# Mutating a minibinder against a Streptomyces Fur family regulator

The target was a Fur family transcriptional regulator from Streptomyces.

Target sequence: MSAYALCRHLWKEWYEVAERSTRQRAAVVAALTESLRFVSARHLYGVLSEAGAGVGRTTVYRVLRYLEAKGRVDVVQVQGGERLFRLRGVEGHRHHLICRFCRVSRPVDARSVERWAVRVAGERGFTAVEHTVELVGVCGPCHARRRQAASP

Starting binder: QKTIEVDLSKLNRPSLALLEILGVEIIKKPGDDGSKVSLNFDGVSPEDLPEVFVVLRNNLGEEKAKKFFESL

Here is the predicted structure of the unmutated complex.
Amino acid sequence: MSAYALCRHLWKEWYEVAERSTRQRAAVVAALTESLRFVSARHLYGVLSEAGAGVGRTTVYRVLRYLEAKGRVDVVQVQGGERLFRLRGVEGHRHHLICRFCRVSRPVDARSVERWAVRVAGERGFTAVEHTVELVGVCGPCHARRRQAASP
Amino acid sequence: QKTIEVDLSKLNRPSLALLEILGVEIIKKPGDDGSKVSLNFDGVSPEDLPEVFVVLRNNLGEEKAKKFFESL
């Protein structure tokens, strides 16, 4: 029996689940695609609610967990424990430089970091090493605004 | 072995991203203007096929999606 024939046989129940799941995931993915920065789940829910997407708060968290499990989002944790998300590119693992105030992010060439990680692991006999390295700082515009805020 | 060719203009960026998340490989055809891509479904788990169908239907229309899945 073909995959489509099986789908048609179970059509009503399976199709309704797939329709809802696809709509919810597509809405979250579209919102992440439109973002140019790392965003919180709360912010993402706010954007989707304002757009009338019909996606509940719990669903946003569930979709983000699904995307994280699939390796399709980059996740950073800022001071205060809040987790921020950005859709990961097709090519996978990337390192980012992130502004802690406006959350703009820049992918960075981290080949020297990768070489260092491989070298250290090799010197100690480790293989298949995983790492998570993100750089959190202050972008030029945010730095300038904070200097001006000190000058009434 | 499970592939189709589609017009890239029929697939928006979020749909392409979702297809990739579901395990669909997207391959640009050599030697053309880049308007067509081949979608390879070998990496799609059977439980994810209904979602792939929904994405294809929403972007290509129900008749094209049905014809493709009936050929599997």

Every structure and outcome here reflects a computer's prediction of the interface, not a lab measurement.

## Step 1: isoleucine 21 to glutamine

In silico, mutating the binder's isoleucine 21 to glutamine sharply lowered affinity. Ile21, in the first helix, had nestled against the target's Tyr66, Leu67, Lys70 and Arg72. With glutamine, the binder could not be placed reliably, perhaps because a polar amide suited this largely greasy patch poorly. The starting design remained the parent sequence.

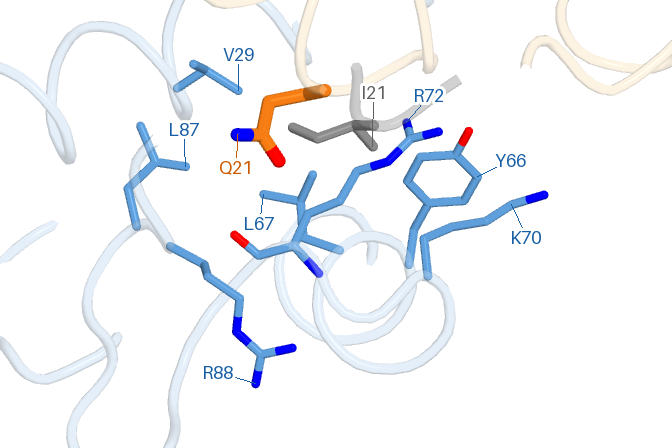
Isoleucine 21 to glutamine near the target's Tyr66, Leu67, Lys70 and Arg72, with the old side chain gray, the new one orange and target residues blue. Throughout, dashed lines are the polar contacts of just the one model drawn; the text counts only contacts that most of the models share.

## Step 2: arginine 57 to alanine

With arginine 57 changed to alanine, the binder's predicted affinity fell. Arg57, in the second helix, had formed a hydrogen bond to the target's Tyr15 and a salt bridge with Glu19. Alanine was probably too short to reach either, and the binder's Phe53 also lost touch with Tyr15. New contacts with the target's Ala3 and Cys7 did not compensate, and the mutation was dropped.

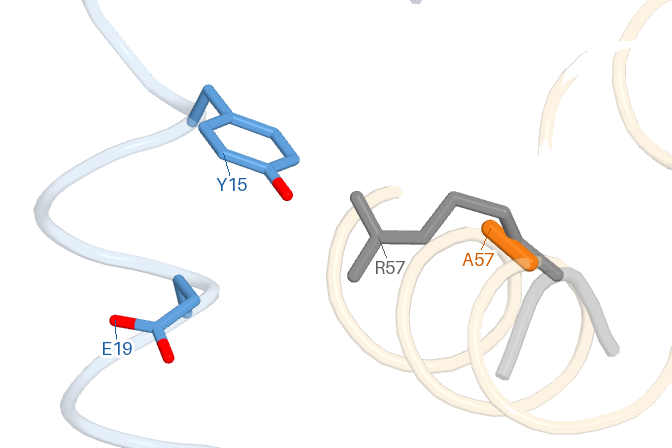
Arginine 57 to alanine beside the target's Tyr15 and Glu19.

## Step 3: valine 54 to leucine and lysine 66 to phenylalanine

Introducing valine 54 to leucine together with lysine 66 to phenylalanine greatly decreased computed affinity. The binder's Val54 had sat among the target's Tyr15, Ala18, Glu19 and Thr22, while Lys66, in the third helix, had leaned on the target's Tyr4. No dependable complex emerged. Leucine may have crowded its site, but either mutation could have been responsible, and neither was kept.

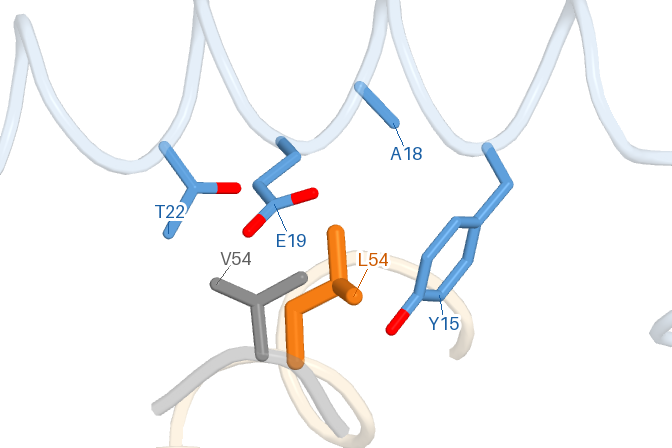
Valine 54 to leucine among the target's Tyr15, Ala18, Glu19 and Thr22.

## Step 4: arginine 57 to proline

For this binder, arginine 57 to proline severely hindered predicted binding. The arginine's links to the target's Tyr15 and Glu19 gave way to an uncertain binding mode. Proline lacks the backbone hydrogen that helps hold a helix together, so helix distortion may explain why it fared worse than alanine. The parent sequence kept Arg57.

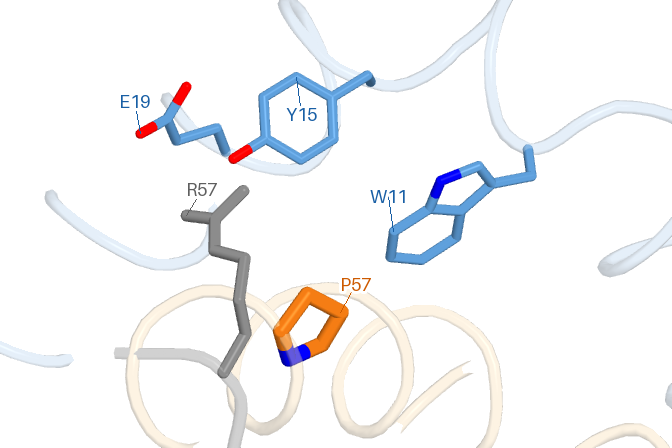
Arginine 57 to proline near the target's Trp11, Tyr15 and Glu19.

## Step 5: glutamate 51 to methionine

In silico, glutamate 51 to methionine lowered affinity. The binder's Glu51, in the second helix, had rested against the target's Thr22 and formed a salt bridge with Arg25. The variant had no trustworthy placement and was discarded. A long, greasy side chain may have been a poor match for these polar neighbors.

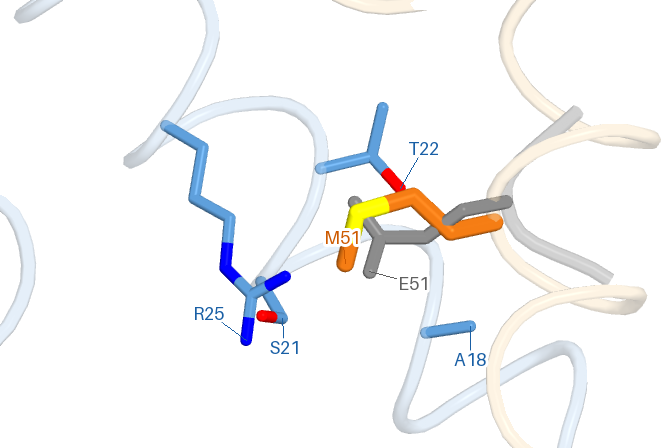
Glutamate 51 to methionine beside the target's Thr22 and Arg25.

## Step 6: valine 54 to asparagine

When the binder carried valine 54 to asparagine, its expected affinity fell. Valine had fitted against the target's Tyr15, Ala18, Glu19 and Thr22, whereas asparagine left the complex poorly defined. The two are similar in size, which suggested that burying a polar group was the problem. Val54 stayed.

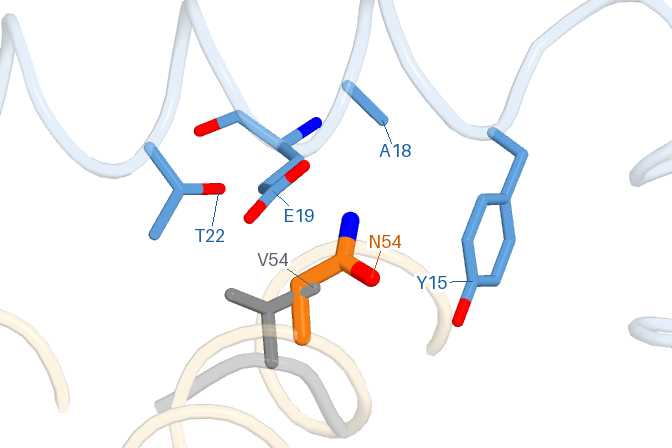
Valine 54 to asparagine among the target's Tyr15, Ala18, Glu19 and Thr22.

## Step 7: proline 14 to serine and glutamate 51 to threonine

Introducing proline 14 to serine and glutamate 51 to threonine decreased modelled affinity. In the binder's first helix, Ser14 retained proline's contact with the target's Ala30 and added Val29. Thr51 still touched the target's Thr22 but lost the salt bridge with Arg25. That loss may have mattered, though the two mutations' effects could not be separated. Both were set aside.

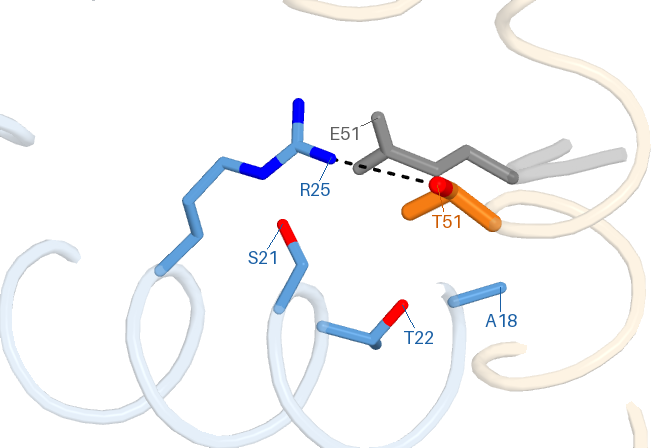
Glutamate 51 to threonine near the target's Thr22 and Arg25.

## Step 8: proline 46 to glutamate and glutamate 51 to serine

For this binder, proline 46 to glutamate plus glutamate 51 to serine helped predicted binding. Position 46, in the second helix, stayed peripheral: proline had grazed the target's Trp14, and glutamate only brushed Leu6 and Trp14. Ser51 gave up the Arg25 salt bridge but hydrogen-bonded to the target's Thr22, and the binder's Glu20 gained a salt bridge with the target's Arg72.

The Arg25 bridge was thus apparently dispensable at position 51. Neither mutation could be credited alone, and both entered the parent sequence.

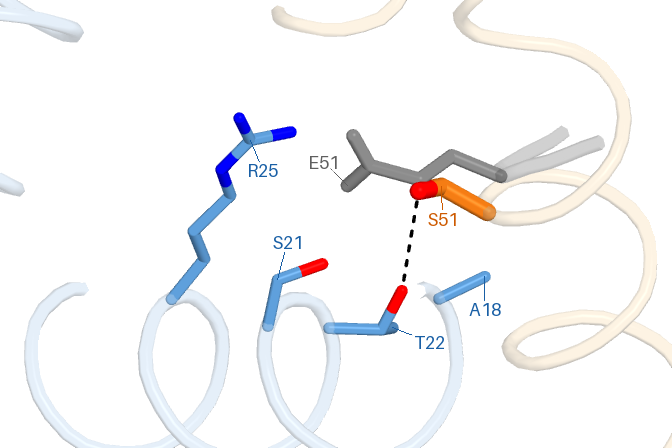
Glutamate 51 to serine near the target's Thr22 and Arg25.

## Step 9: aspartate 48 to glutamate

In silico, aspartate 48 to glutamate raised affinity. Asp48, in the binder's second helix, had paired with the target's Lys70. Glu48 kept that salt bridge, added another with Arg25, and both lay against and hydrogen-bonded to Tyr66. One extra methylene seemed to carry the same charge within reach of more partners.

Elsewhere, the binder's Val54 picked up contact with the target's Ala18, while Glu20 lost its bridge to Arg72. Glu48 was carried forward.

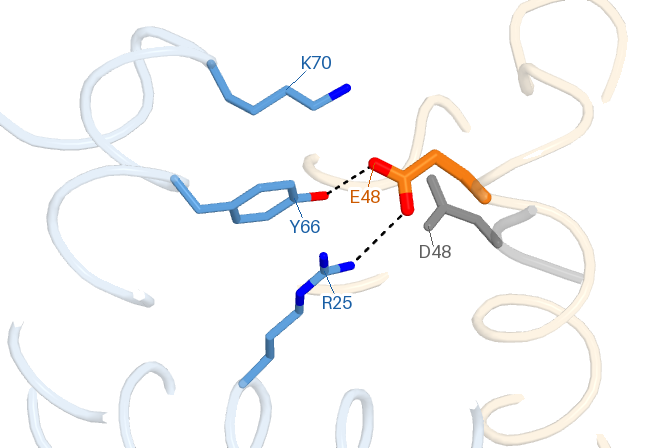
Aspartate 48 to glutamate among the target's Arg25, Tyr66 and Lys70.

## Step 10: proline 14 to leucine

With proline 14 changed to leucine, the binder's predicted affinity held steady. Proline had touched the target's Ala30 and Thr33, while leucine touched Val29 and Ala30. The binder's Leu18 gained contact with the target's Arg25, but Ser51 lost its hydrogen bond to Thr22. These looked like even trades, and the parent sequence retained proline.

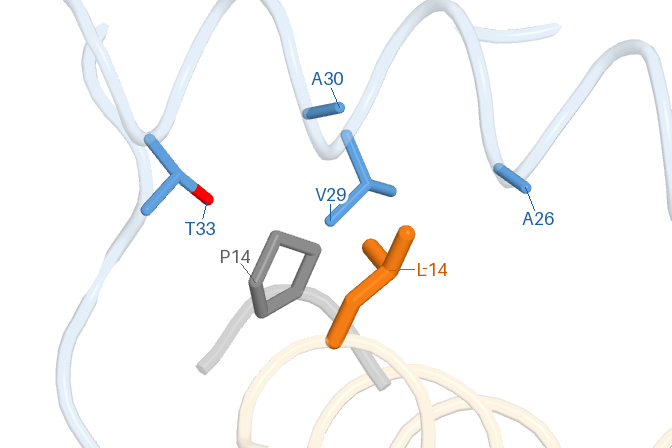
Proline 14 to leucine beside the target's Val29, Ala30 and Thr33.

## Step 11: glutamate 48 to tyrosine

Introducing glutamate 48 to tyrosine greatly decreased computed affinity. Glutamate had tied together the target's Arg25, Tyr66 and Lys70, and with tyrosine no convincing arrangement was found. A bulky, neutral ring cannot form salt bridges, which likely made it a poor fit between these positive charges. The mutation was rejected.

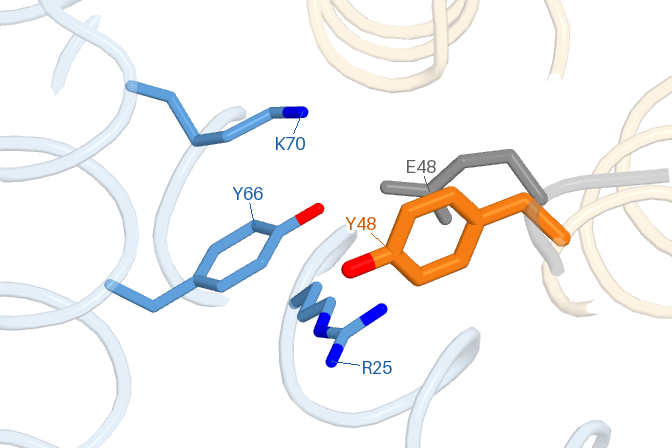
Glutamate 48 to tyrosine among the target's Arg25, Tyr66 and Lys70.

## Step 12: arginine 57 to tyrosine

For this binder, arginine 57 to tyrosine helped predicted binding. Tyr57 kept arginine's close contact with the target's Tyr15, without the hydrogen bond or the Glu19 salt bridge. The binder's Leu49 and Phe53 newly met the target's Trp14, and Ile21 reached Val29, while Leu72 left the target's Ala3.

Taken with the alanine and proline results, this suggested that position 57 needed enough bulk to cover Tyr15 more than it needed a charge. Tyr57 joined the parent sequence.

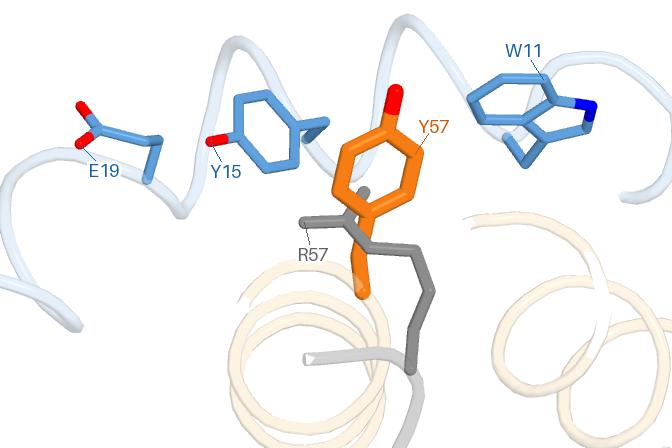
Arginine 57 to tyrosine near the target's Trp11, Tyr15 and Glu19.

## Step 13: proline 50 to isoleucine

In silico, proline 50 to isoleucine sharply lowered affinity. Pro50, in the binder's second helix, had rested on the target's Trp14, and isoleucine extended to Trp11 and Ala18 as well. However, the binder's Leu49 and Phe53 lost Trp14 and Glu62 lost Trp11, although Lys66 gained the target's Tyr4. The larger side chain may have wedged its neighbors away from the tryptophans. Proline was retained.

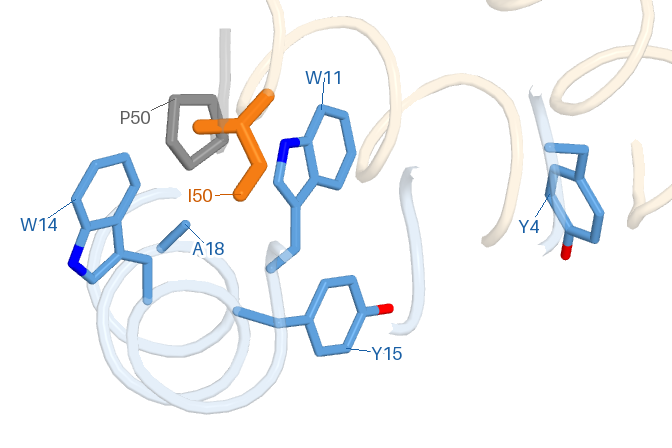
Proline 50 to isoleucine near the target's Trp11, Trp14 and Ala18.

## Step 14: phenylalanine 53 to methionine

When the binder carried phenylalanine 53 to methionine, its expected affinity barely moved. From the second helix, both side chains lay against the target's Trp11, Trp14 and Tyr15. This aromatic cluster apparently accepted a flexible hydrophobic chain as readily as a ring. The parent sequence kept Phe53.

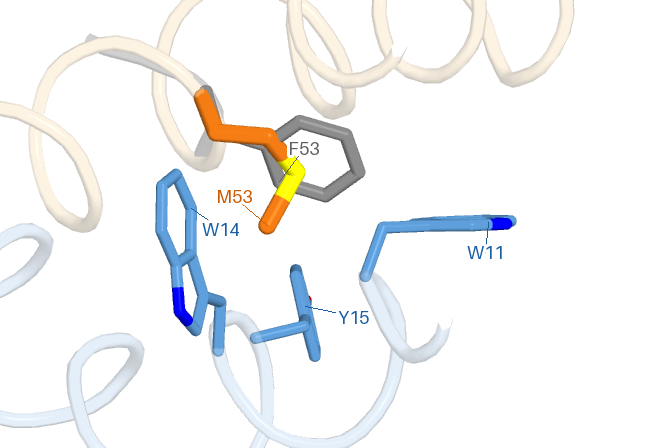
Phenylalanine 53 to methionine against the target's Trp11, Trp14 and Tyr15.

## Step 15: serine 51 to proline

Introducing serine 51 to proline left modelled affinity about the same. Serine's hydrogen bond to the target's Thr22 disappeared, and proline only skimmed Ala18, Thr22 and Arg25. That bond therefore seemed to contribute little, which left the gain in step 8 without a clear explanation. Ser51 stayed.

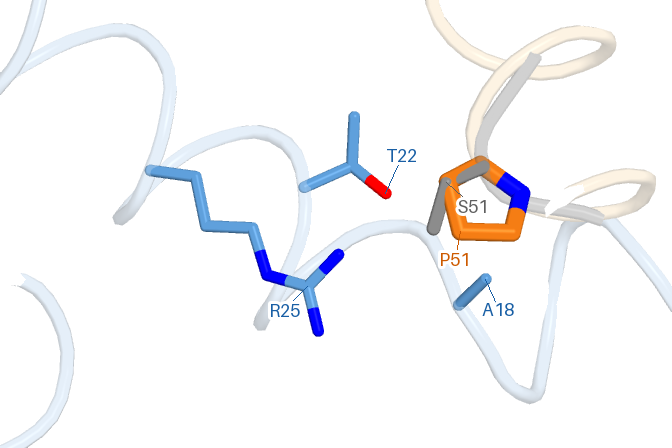
Serine 51 to proline near the target's Ala18, Thr22 and Arg25.

## Step 16: isoleucine 21 to valine

For this binder, isoleucine 21 to valine was predicted to be roughly neutral for binding. Valine preserved contacts with the target's Tyr66, Leu67 and Arg72 but fell short of Val29, which the binder's Leu18 touched instead. Unlike glutamine, it remained branched and hydrophobic, which was probably what this site required. The parent sequence was unchanged.

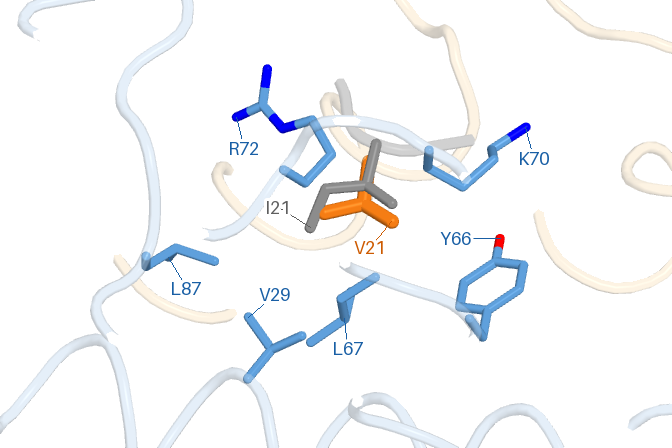
Isoleucine 21 to valine near the target's Val29, Tyr66, Leu67 and Arg72.

## Step 17: leucine 18 to glutamate and isoleucine 21 to leucine

In silico, leucine 18 to glutamate combined with isoleucine 21 to leucine sharply lowered affinity. In the binder's first helix, Leu18 had covered the target's Ala26, and Ile21 had met Val29, Tyr66, Leu67 and Arg72. The variant could not be positioned with confidence. Burying a charge against alanine was a plausible cause, but leucine's different branching could also have contributed. Neither mutation was kept.

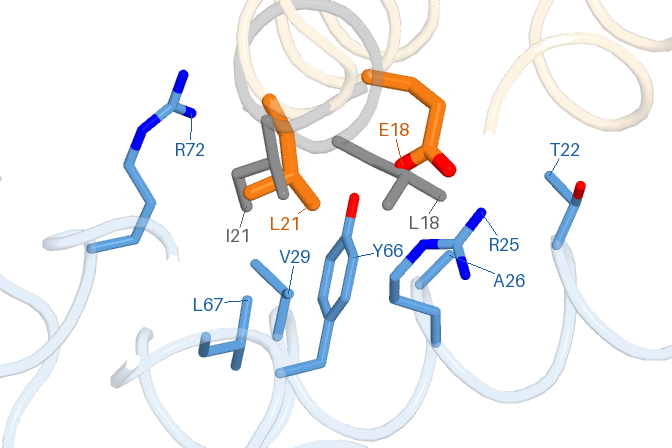
Leucine 18 to glutamate and isoleucine 21 to leucine near the target's Ala26, Val29, Tyr66 and Leu67.

## Step 18: leucine 18 to arginine

With leucine 18 changed to arginine, the binder's predicted affinity fell steeply. Leucine's nonpolar contact with the target's Ala26 gave way to an unresolved binding mode, and the mutation was dropped. Alanine offers a charged group no partner, and the target's nearby Arg25 may have added repulsion. Together with the previous step, this hinted that position 18 disfavored either charge.

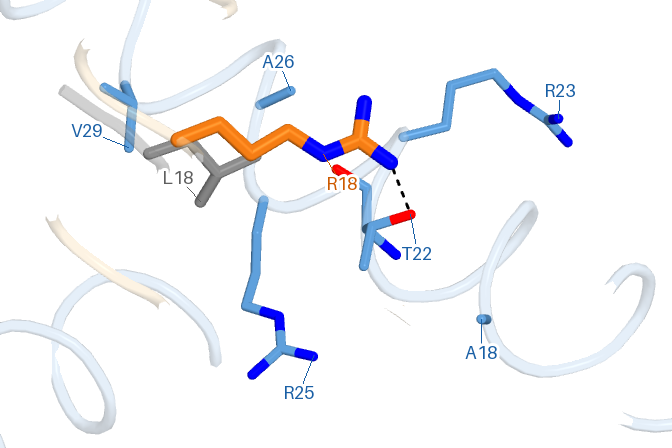
Leucine 18 to arginine near the target's Arg25, Ala26 and Val29.

## The final design

The best design was the parent sequence established in step 12, carrying proline 46 to glutamate, aspartate 48 to glutamate, glutamate 51 to serine and arginine 57 to tyrosine. Its predicted binding was far better than the starting design's, and its interface was modelled with confidence.

Final binder: QKTIEVDLSKLNRPSLALLEILGVEIIKKPGDDGSKVSLNFDGVSEEELPSVFVVLYNNLGEEKAKKFFESL

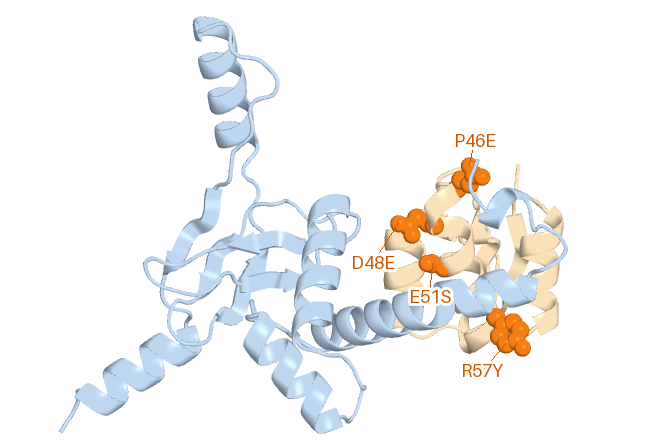
The final complex, with the target pale blue, the binder pale orange and side chains that differ from the start as orange spheres.

## What this target wants from a binder

The predictions favored hydrophobic side chains on the binder's first helix: leucine at 18 over the target's Ala26, and isoleucine or valine at 21 against Tyr66 and Leu67. On the second helix, they favored glutamate at 48, where it could reach the target's Arg25, Tyr66 and Lys70.

The target's Trp11, Trp14 and Tyr15 formed the other main foothold, met by the binder's Leu49, Pro50, Phe53, Val54 and Tyr57, with Phe69 joining from the third helix. Here the predictions preferred compact residues at 50 and 54, a large hydrophobic one at 53, and tyrosine at 57. Positions 14 and 51 allowed some freedom, accepting proline or leucine and serine or proline, respectively.

The predictions argued against charge at 18, polar amides at 21 and 54, tyrosine at 48, isoleucine at 50, methionine at 51, and alanine or proline at 57. Extra contacts at a single position were no guarantee of progress, especially when neighboring residues lost their hold on the target's tryptophans.